Substitutions in a minibinder designed against FlgC

The target is the bacterial flagellar basal-body rod protein FlgC.

Target sequence: MDRFSTLDAAASGMSANRMWLDIIAANMANAQTSVDPGEDGYRAQRPIFQAMVDEEMKVRGVTIDRFEQSQEDCRQEYIPGHKQADENGMVTFSNVNVMHEMADMLVAQRAFEANATVFESAKDGAMRLIQLLQA

Starting binder sequence: MLTEEQKEILIESAEAQLKLAKLLYKYFKKQIKASKKSGDEEALEEYKEKMKELADKQKKVVEKIVESLPDSEELQKIYKKFKKVYKKMMKLL

Structure prediction before any mutation:
Amino acid sequence: MDRFSTLDAAASGMSANRMWLDIIAANMANAQTSVDPGEDGYRAQRPIFQAMVDEEMKVRGVTIDRFEQSQEDCRQEYIPGHKQADENGMVTFSNVNVMHEMADMLVAQRAFEANATVFESAKDGAMRLIQLLQA
Amino acid sequence: MLTEEQKEILIESAEAQLKLAKLLYKYFKKQIKASKKSGDEEALEEYKEKMKELADKQKKVVEKIVESLPDSEELQKIYKKFKKVYKKMMKLL
Repeated sequence: MDRFSTLDAAASGMSANRMWLDIIAANMANAQTSVDPGEDGYRAQRPIFQAMVDEEMKVRGVTIDRFEQSQEDCRQEYIPGHKQADENGMVTFSNVNVMHEMADMLVAQRAFEANATVFESAKDGAMRLIQLLQA
Repeated sequence: MLTEEQKEILIESAEAQLKLAKLLYKYFKKQIKASKKSGDEEALEEYKEKMKELADKQKKVVEKIVESLPDSEELQKIYKKFKKVYKKMMKLL
């Protein structure tokens, strides 16, 4: 039983990076989300990565174990006419830092590109071997 | 030969790229418009540069995904939609 091949390992990395990009997108979509008084604002989600291991405890790939919320304070703005302003005229927004999300996006894109390159190379190598064995 | 799970991962990855491209376009369109209105030329150029960097990286990733499964009608459909969003972002430059 082969739980991990080079193609499977690269695919797991691409899947984990896809999930990371989904988190980045969700955070960016909520960058300007405001909430009712007394409620906590939207908090940026962060992935926690986990190694995928086989029965022999060898690392064969990566996945996302869970998401954690950023601990930074949510943004407060003085907008006394806002529907969601509290008694002091303050509105609570998310703690999403768009520049941080863009930096994460670049990291995630570079990691995805590396996994995709490995994936394509492994596919090509397998095809070349099949052709040699059939010759 | 790709398993069905591997093919699905490629398709989902392309969909994630498209979703993010649409959000980036919306964000940068707003920031570029605001920077032009305020006359802040330094901010305008910074937003254009960042947008191009992100969009070009996405384009490379989507192209690699398509290369991995070139016969997929679903991937070709997603790629076509992605190229439209990419063109919209390039028009903001």

All structures and outcomes described here are computed predictions, not experimental measurements.

The first variant, F28I, replaces a phenylalanine in the binder's first helix that rests on target Met102. Scoring against the target places it level with the starting design, which remains the incumbent. Ile28 has no stable target contact, but binder Met51 now reaches Met102 and binder Glu53 pairs with target Arg110, which may compensate.

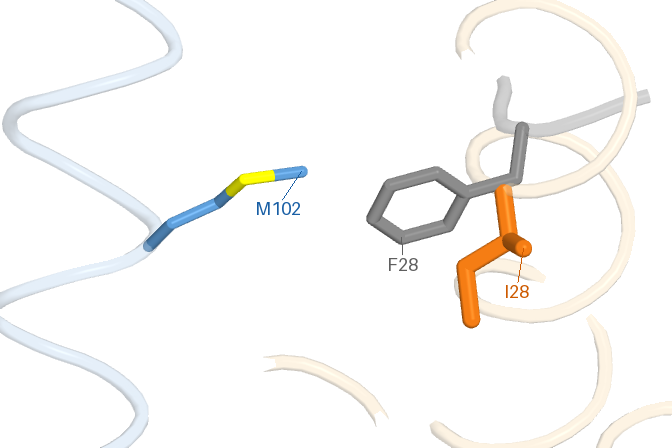
F28I near target Met102, with the old side chain in gray, the new one in orange and the target in blue. Only one of the repeated predictions is pictured each time, with dashes for its possible hydrogen bonds; the discussion ignores those that don't recur across predictions.

V61W enlarges a valine in the binder's second helix that lies against target Phe112 and Glu113. The variant's predicted binding falls far short of the incumbent's. No reliable bound arrangement emerges, plausibly because an indole ring cannot fit where a small branched side chain sits.

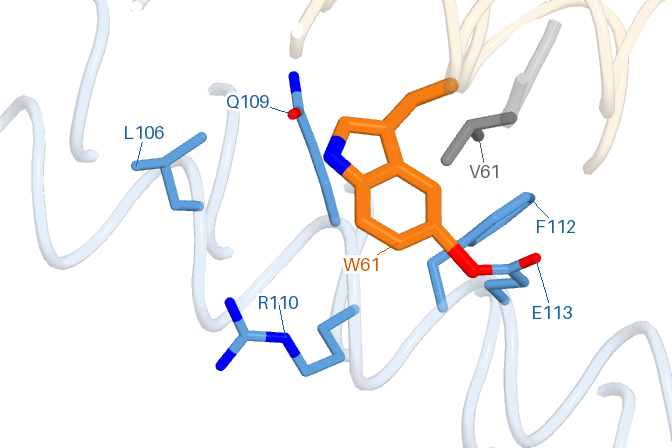
V61W with target Leu106, Gln109, Arg110, Phe112 and Glu113.

Q17L+L23M+E53Y alters binder Gln17, which hydrogen-bonds to target Gln109; Leu23, which touches target Ala25 and Ala29; and Glu53, which lies on target Leu106. With these in place, the binder is predicted to underperform the incumbent. Leu17 trades the hydrogen bond for nonpolar contact with target Leu21 and Phe112, Met23 keeps only Ala29, and Tyr53 stays on Leu106. The lost bond may matter, though the three effects cannot be separated.

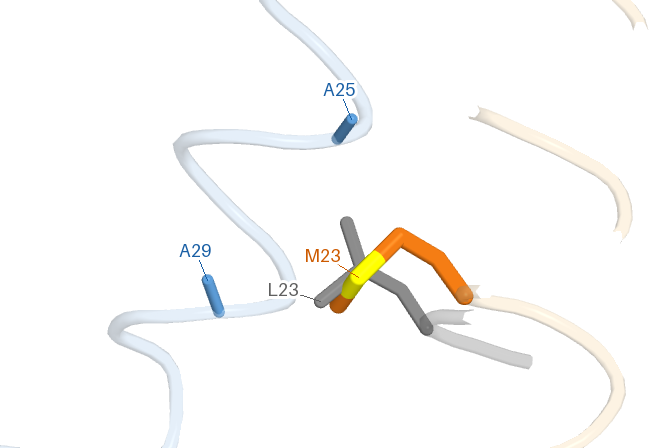
L23M with target Ala25 and Ala29.

L2F+V61L+K64I changes binder Leu2, next to target Phe119; Val61, on target Phe112 and Glu113; and Lys64, which touches target Ala116 and hydrogen-bonds to Thr117. Scoring places the variant below the incumbent. Phe2 additionally reaches target Lys123 and Leu61 reaches target Gln109, while Ile64 touches Glu113 and Ala116 without the Thr117 bond. Crowding at position 61 would agree with V61W, but is not tested alone here.

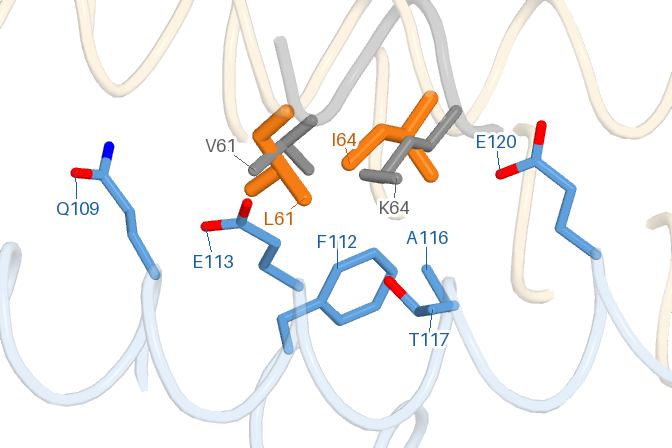
V61L+K64I with target Gln109, Phe112, Glu113, Ala116, Thr117 and Glu120.

Q6R replaces a first-helix glutamine that hydrogen-bonds to target Asp8 and leans on Phe119. The variant's modelled binding underperforms the incumbent. Arg6 keeps Phe119 and forms a salt bridge with target Glu120, but loses the Asp8 bond and brings its positive charge close to target Lys123. Together with lost contact between binder Ile9 and target Ala11, these costs probably outweigh the new pairing.

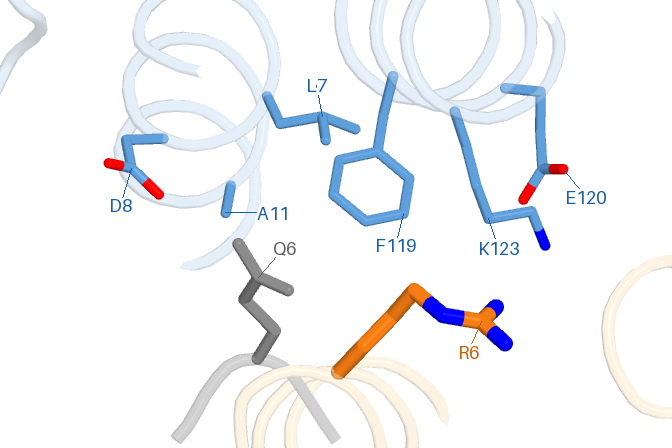
Q6R with target Leu7, Asp8, Ala11, Phe119, Glu120 and Lys123.

Q17L+K50F+S68K changes binder Gln17, the partner of target Gln109; Lys50, which grazes target Met102 and Leu106; and Ser68, which hydrogen-bonds to target Glu120 and makes a backbone hydrogen bond with Lys123. With all three in place, the binder is predicted to do much worse than the incumbent. Its placement is uncertain. Removing polar links at two separate sites is a possible cause, but no single substitution can be blamed.

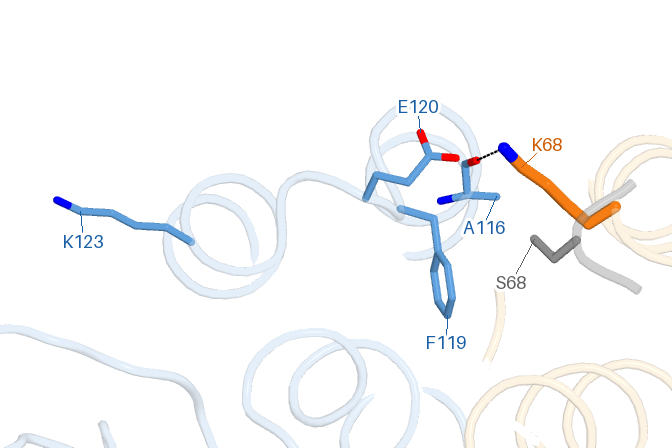
S68K with target Ala116, Phe119, Glu120 and Lys123.

Q17V changes only the binder glutamine that bonds to target Gln109. Scoring puts it below the incumbent. Val17 cannot form that hydrogen bond and only brushes target Leu21. This suggests that the length and neutral amide of glutamine matter here, consistent with both Q17L variants.

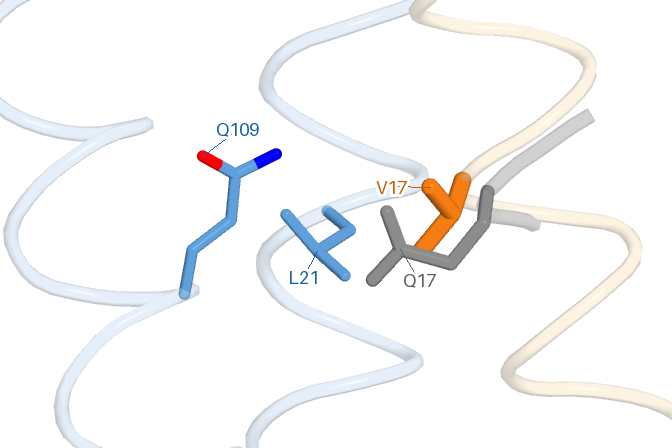
Q17V with target Leu21 and Gln109.

E12V+L23N+L54V replaces binder Glu12, salt-bridged to target Arg18; Leu23, on target Ala25 and Ala29; and Leu54, nestled against target Met102, Met105 and Leu106. The variant's predicted binding is far below the incumbent's, and no dependable complex forms in the model. It removes a charge pair, puts an amide on a nonpolar surface and shortens a central hydrophobic side chain, any of which could contribute.

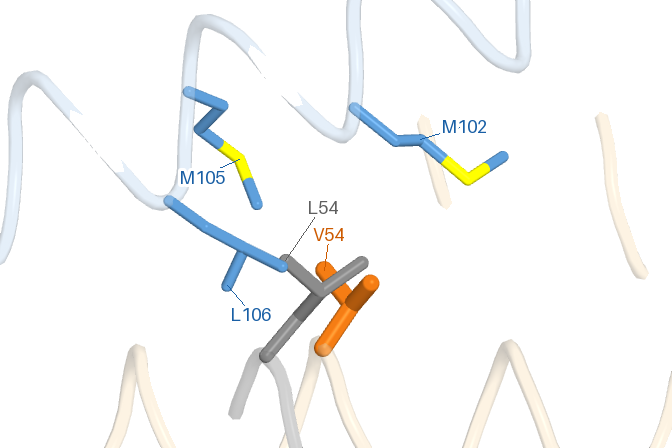
L54V with target Met102, Met105 and Leu106.

A16N+L24F+L54R alters binder Ala16, at the fringe of target Arg18 and Asp22; Leu24, against target Met28 and Met105; and Leu54, on target Met102, Met105 and Leu106. With these in place, the binder is expected to underperform the incumbent by a wide margin. The model cannot position it with confidence. Burying arginine among nonpolar residues is a likely cost, although the other substitutions may share responsibility.

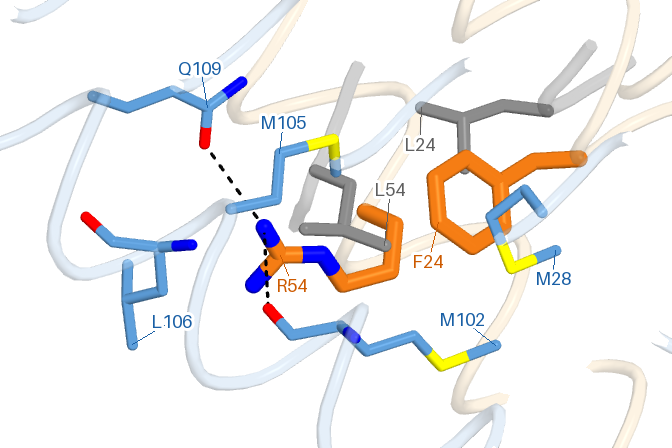
L24F+L54R with target Met28, Met102, Met105, Leu106 and Gln109.

F28L puts leucine in place of the binder ring that touches target Met102. Scoring places it above the incumbent, and it is carried forward. Leu28 itself makes no lasting target contact. Instead, binder Tyr27 leaves Met102 and hydrogen-bonds to the backbone of target Met28, while binder Tyr47 settles on target Met99 and Met102. The benefit may be indirect, though the contacts do not establish why leucine improves on isoleucine.

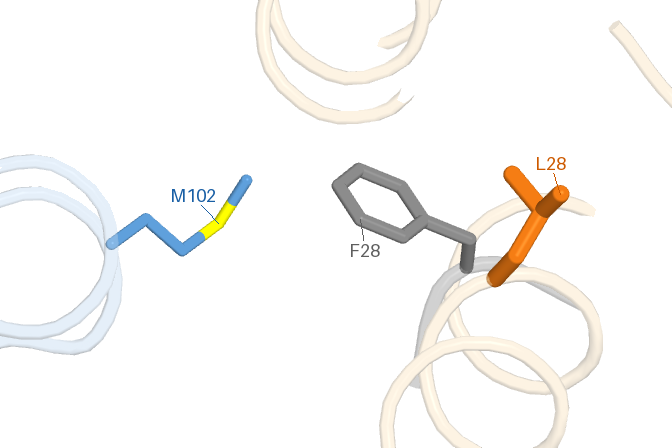
F28L near target Met102.

L24E, made on this new incumbent, replaces a binder leucine resting on target Met105. The variant's predicted binding is much poorer, with no well-defined bound position. A carboxylate here would probably give up its surrounding water without finding a charged partner.

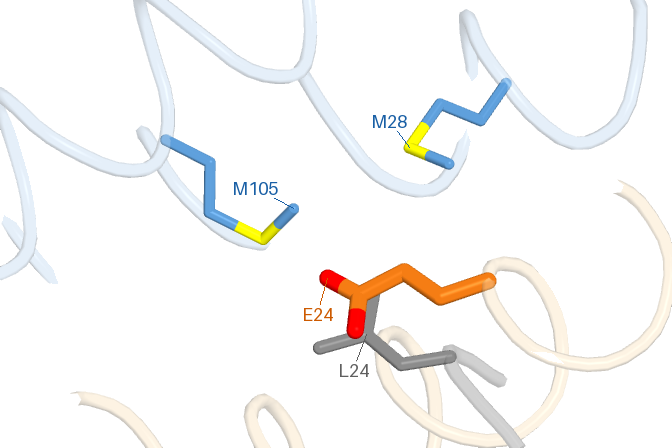
L24E with target Met28 and Met105.

S68K changes a second-helix serine that, in this incumbent, touches target Phe119 and makes a backbone hydrogen bond with Lys123. With it in place, the binder is predicted to underperform the incumbent. Lys68 forms a salt bridge with target Glu120, but the serine's contacts disappear, as do the links from binder Gln6 to target Asp8 and binder Lys64 to target Ala116. The longer side chain may unseat this end of the interface.

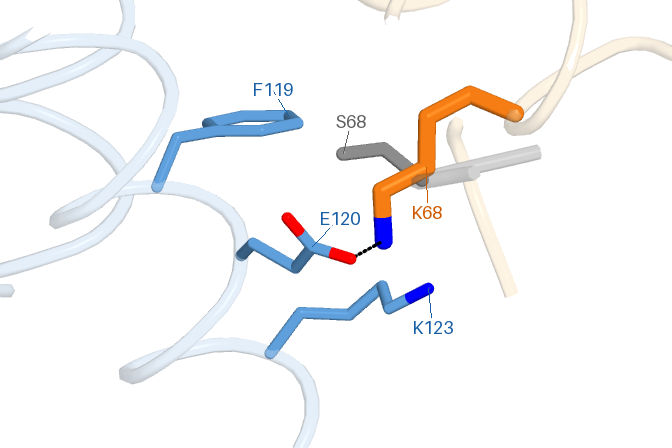
S68K with target Phe119, Glu120 and Lys123.

Q6E+Q17E+I65E places acids at binder Gln6, which contacts target Asp8 and Phe119; Gln17, bonded to target Gln109; and Ile65, which lies on target Phe112. Scoring places the variant far below the incumbent, and its docking is unresolved. Repulsion from Asp8 and burial of charge near Phe112 are both plausible causes, but neither is isolated.

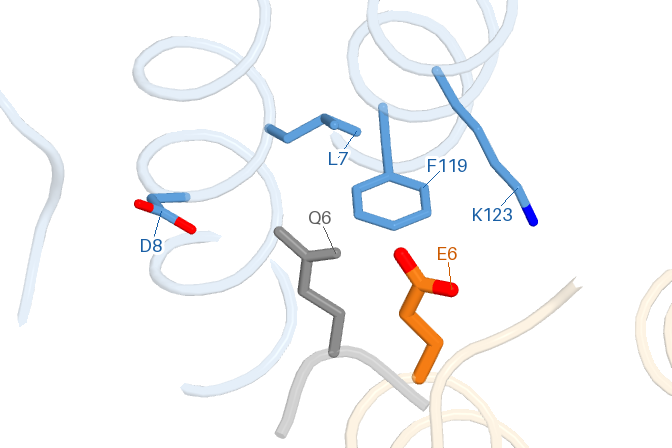
Q6E with target Leu7, Asp8, Phe119 and Lys123.

L23V+L28F+K57A shortens binder Leu23, now touching only target Ala25; restores phenylalanine at position 28, where leucine has no regular partner; and trims Lys57, which lies on target Gln109 and pairs with Glu113. The variant's predicted binding greatly outperforms the incumbent, and all three substitutions are carried forward. Val23 meets target Met28 and Ala29, Phe28 and binder Tyr27 return to target Met102, and Ala57 keeps Gln109 without the salt bridge. The contacts gained with F28L disappear. Smaller side chains may let both helices sit closer, although the credit belongs to the combination.

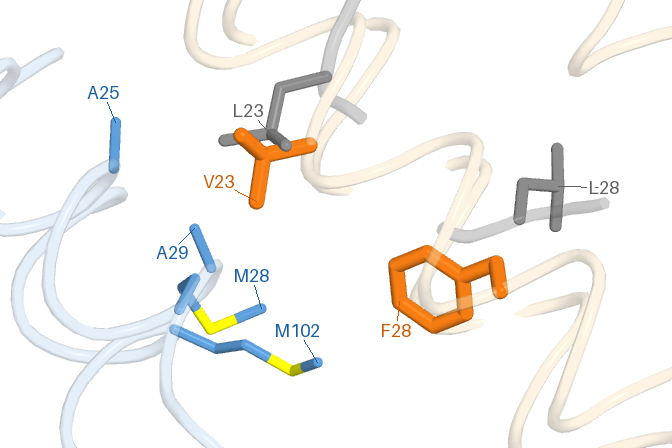
L23V+L28F with target Ala25, Met28, Ala29 and Met102.

V23W enlarges the new binder valine facing target Met28 and Ala29. With it in place, the binder is predicted to underperform the incumbent. Trp23 touches the same residues, but binder Ser13, Tyr27 and Val61 lose contact with target Arg18, Met28 and Gln109, respectively. These scattered losses suggest that the large ring props the binder away from the surface.

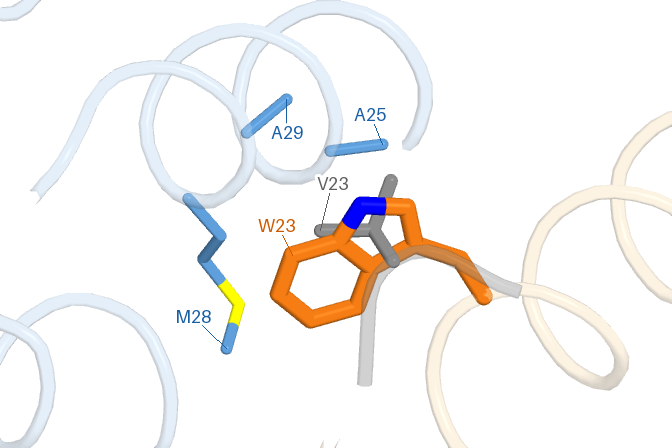
V23W with target Ala25, Met28 and Ala29.

S13N replaces a first-helix serine that contacts target Arg18 and Phe112. Scoring places it level with the incumbent, which is retained. Asn13 keeps both contacts and adds a hydrogen bond to the backbone of target Met14, while binder Glu12 loses its salt bridge to Arg18. The gains and losses may roughly cancel.

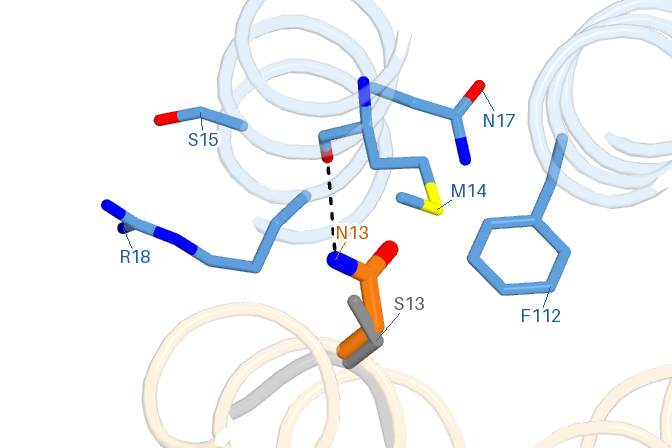
S13N with target Met14, Ser15, Asn17, Arg18 and Phe112.

M1G+S13N+K64M changes binder Met1, which has no consistent target partner; Ser13, on target Arg18 and Phe112; and Lys64, which touches target Ala116 and bonds to Thr117. The variant's modelled binding parallels the incumbent's, and it is not adopted. Gly1 stays free, Asn13 again bonds to the Met14 backbone of the target, and Met64 shifts to target Glu113. Since S13N alone is also neutral, the Thr117 bond appears dispensable in this setting.

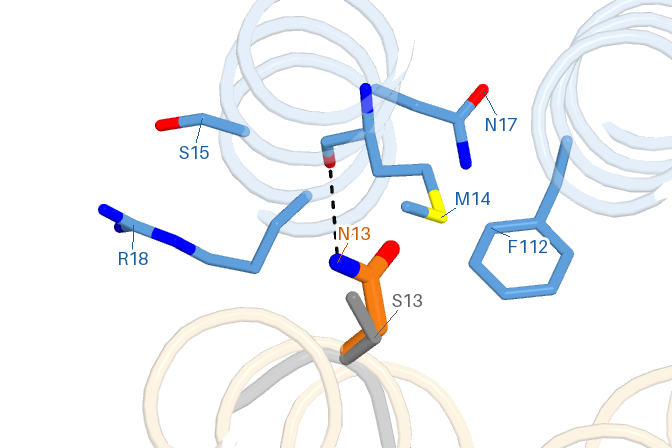
S13N, within the triple variant, with target Met14, Ser15, Asn17, Arg18 and Phe112.

E63D shortens a second-helix glutamate that makes no sustained contact with the target. With it in place, the binder is predicted to match the incumbent, which stands. Asp63 also stays clear of the target and preserves the charge, so little effect is expected.

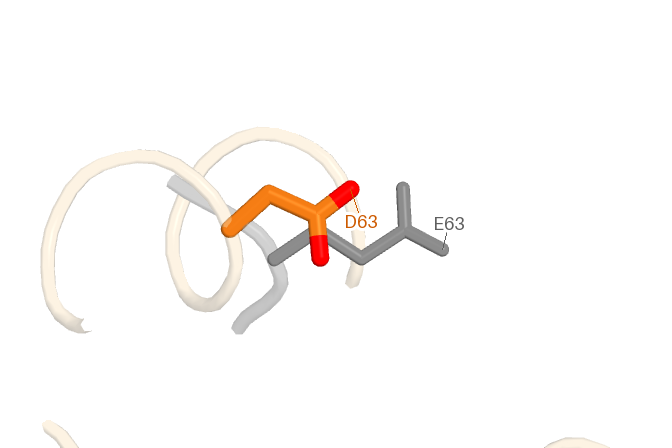
E63D, with no target residue close enough to be drawn.

S68Y replaces the binder serine that, in this incumbent, hydrogen-bonds to target Glu120. Scoring places it below the incumbent. Tyr68 keeps a bond to Glu120 and adds contact with target Phe119, but binder Lys64 leaves target Ala116 and binder Ser13 leaves target Arg18. As with lysine, extra bulk here seems to disturb contacts elsewhere.

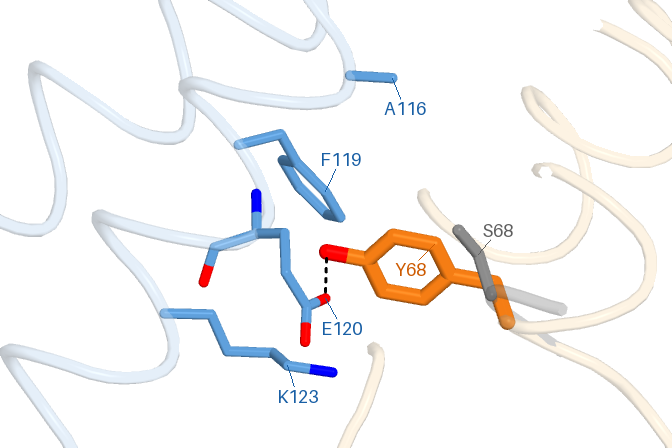
S68Y with target Ala116, Phe119, Glu120 and Lys123.

The best design overall is the L23V+L28F+K57A variant. Because position 28 returns to phenylalanine, it differs from the start only by L23V+K57A. Its interface is modelled with confidence, and its predicted binding is far better than that of the starting design.

Final binder sequence: MLTEEQKEILIESAEAQLKLAKVLYKYFKKQIKASKKSGDEEALEEYKEKMKELADAQKKVVEKIVESLPDSEELQKIYKKFKKVYKKMMKLL

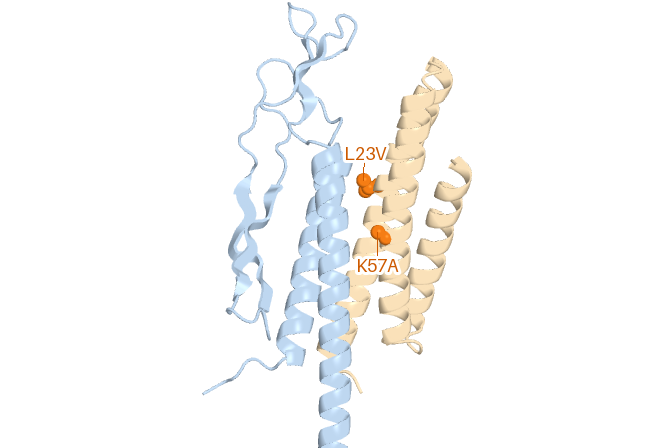
The final complex, with the target in pale blue, the binder in pale orange and the side chains that differ from the start as orange spheres.

The predictions favor a binder that lays two helices against FlgC with closely fitting nonpolar side chains. Binder Leu20, Leu24, Tyr27, Phe28 and Leu54 cover the patch around target Met28, Met102, Met105 and Leu106, although position 28 also accepts aliphatic residues. Binder Val61 and Ile65 cover target Phe112, and Ile9 and Leu10 meet target Met14. Compact residues are favored in combination at binder positions 23 and 57, with valine facing target Met28 and Ala29 and alanine facing Gln109.

Among polar contacts, the predictions favor neutral glutamines at binder positions 6 and 17, the latter bonded to target Gln109, and a small serine at 68 beside target Glu120. Binder Glu12 and Lys19 pair with target Arg18 and Asp22, though their individual value is untested, and positions 1, 13, 63 and 64 appear to allow some change. The predictions disfavor bulky residues at binder positions 23, 61 and 68, and charge at 24 and probably at 54 and 65. An added salt bridge or a larger contact surface is not expected to help if it displaces the surrounding fit.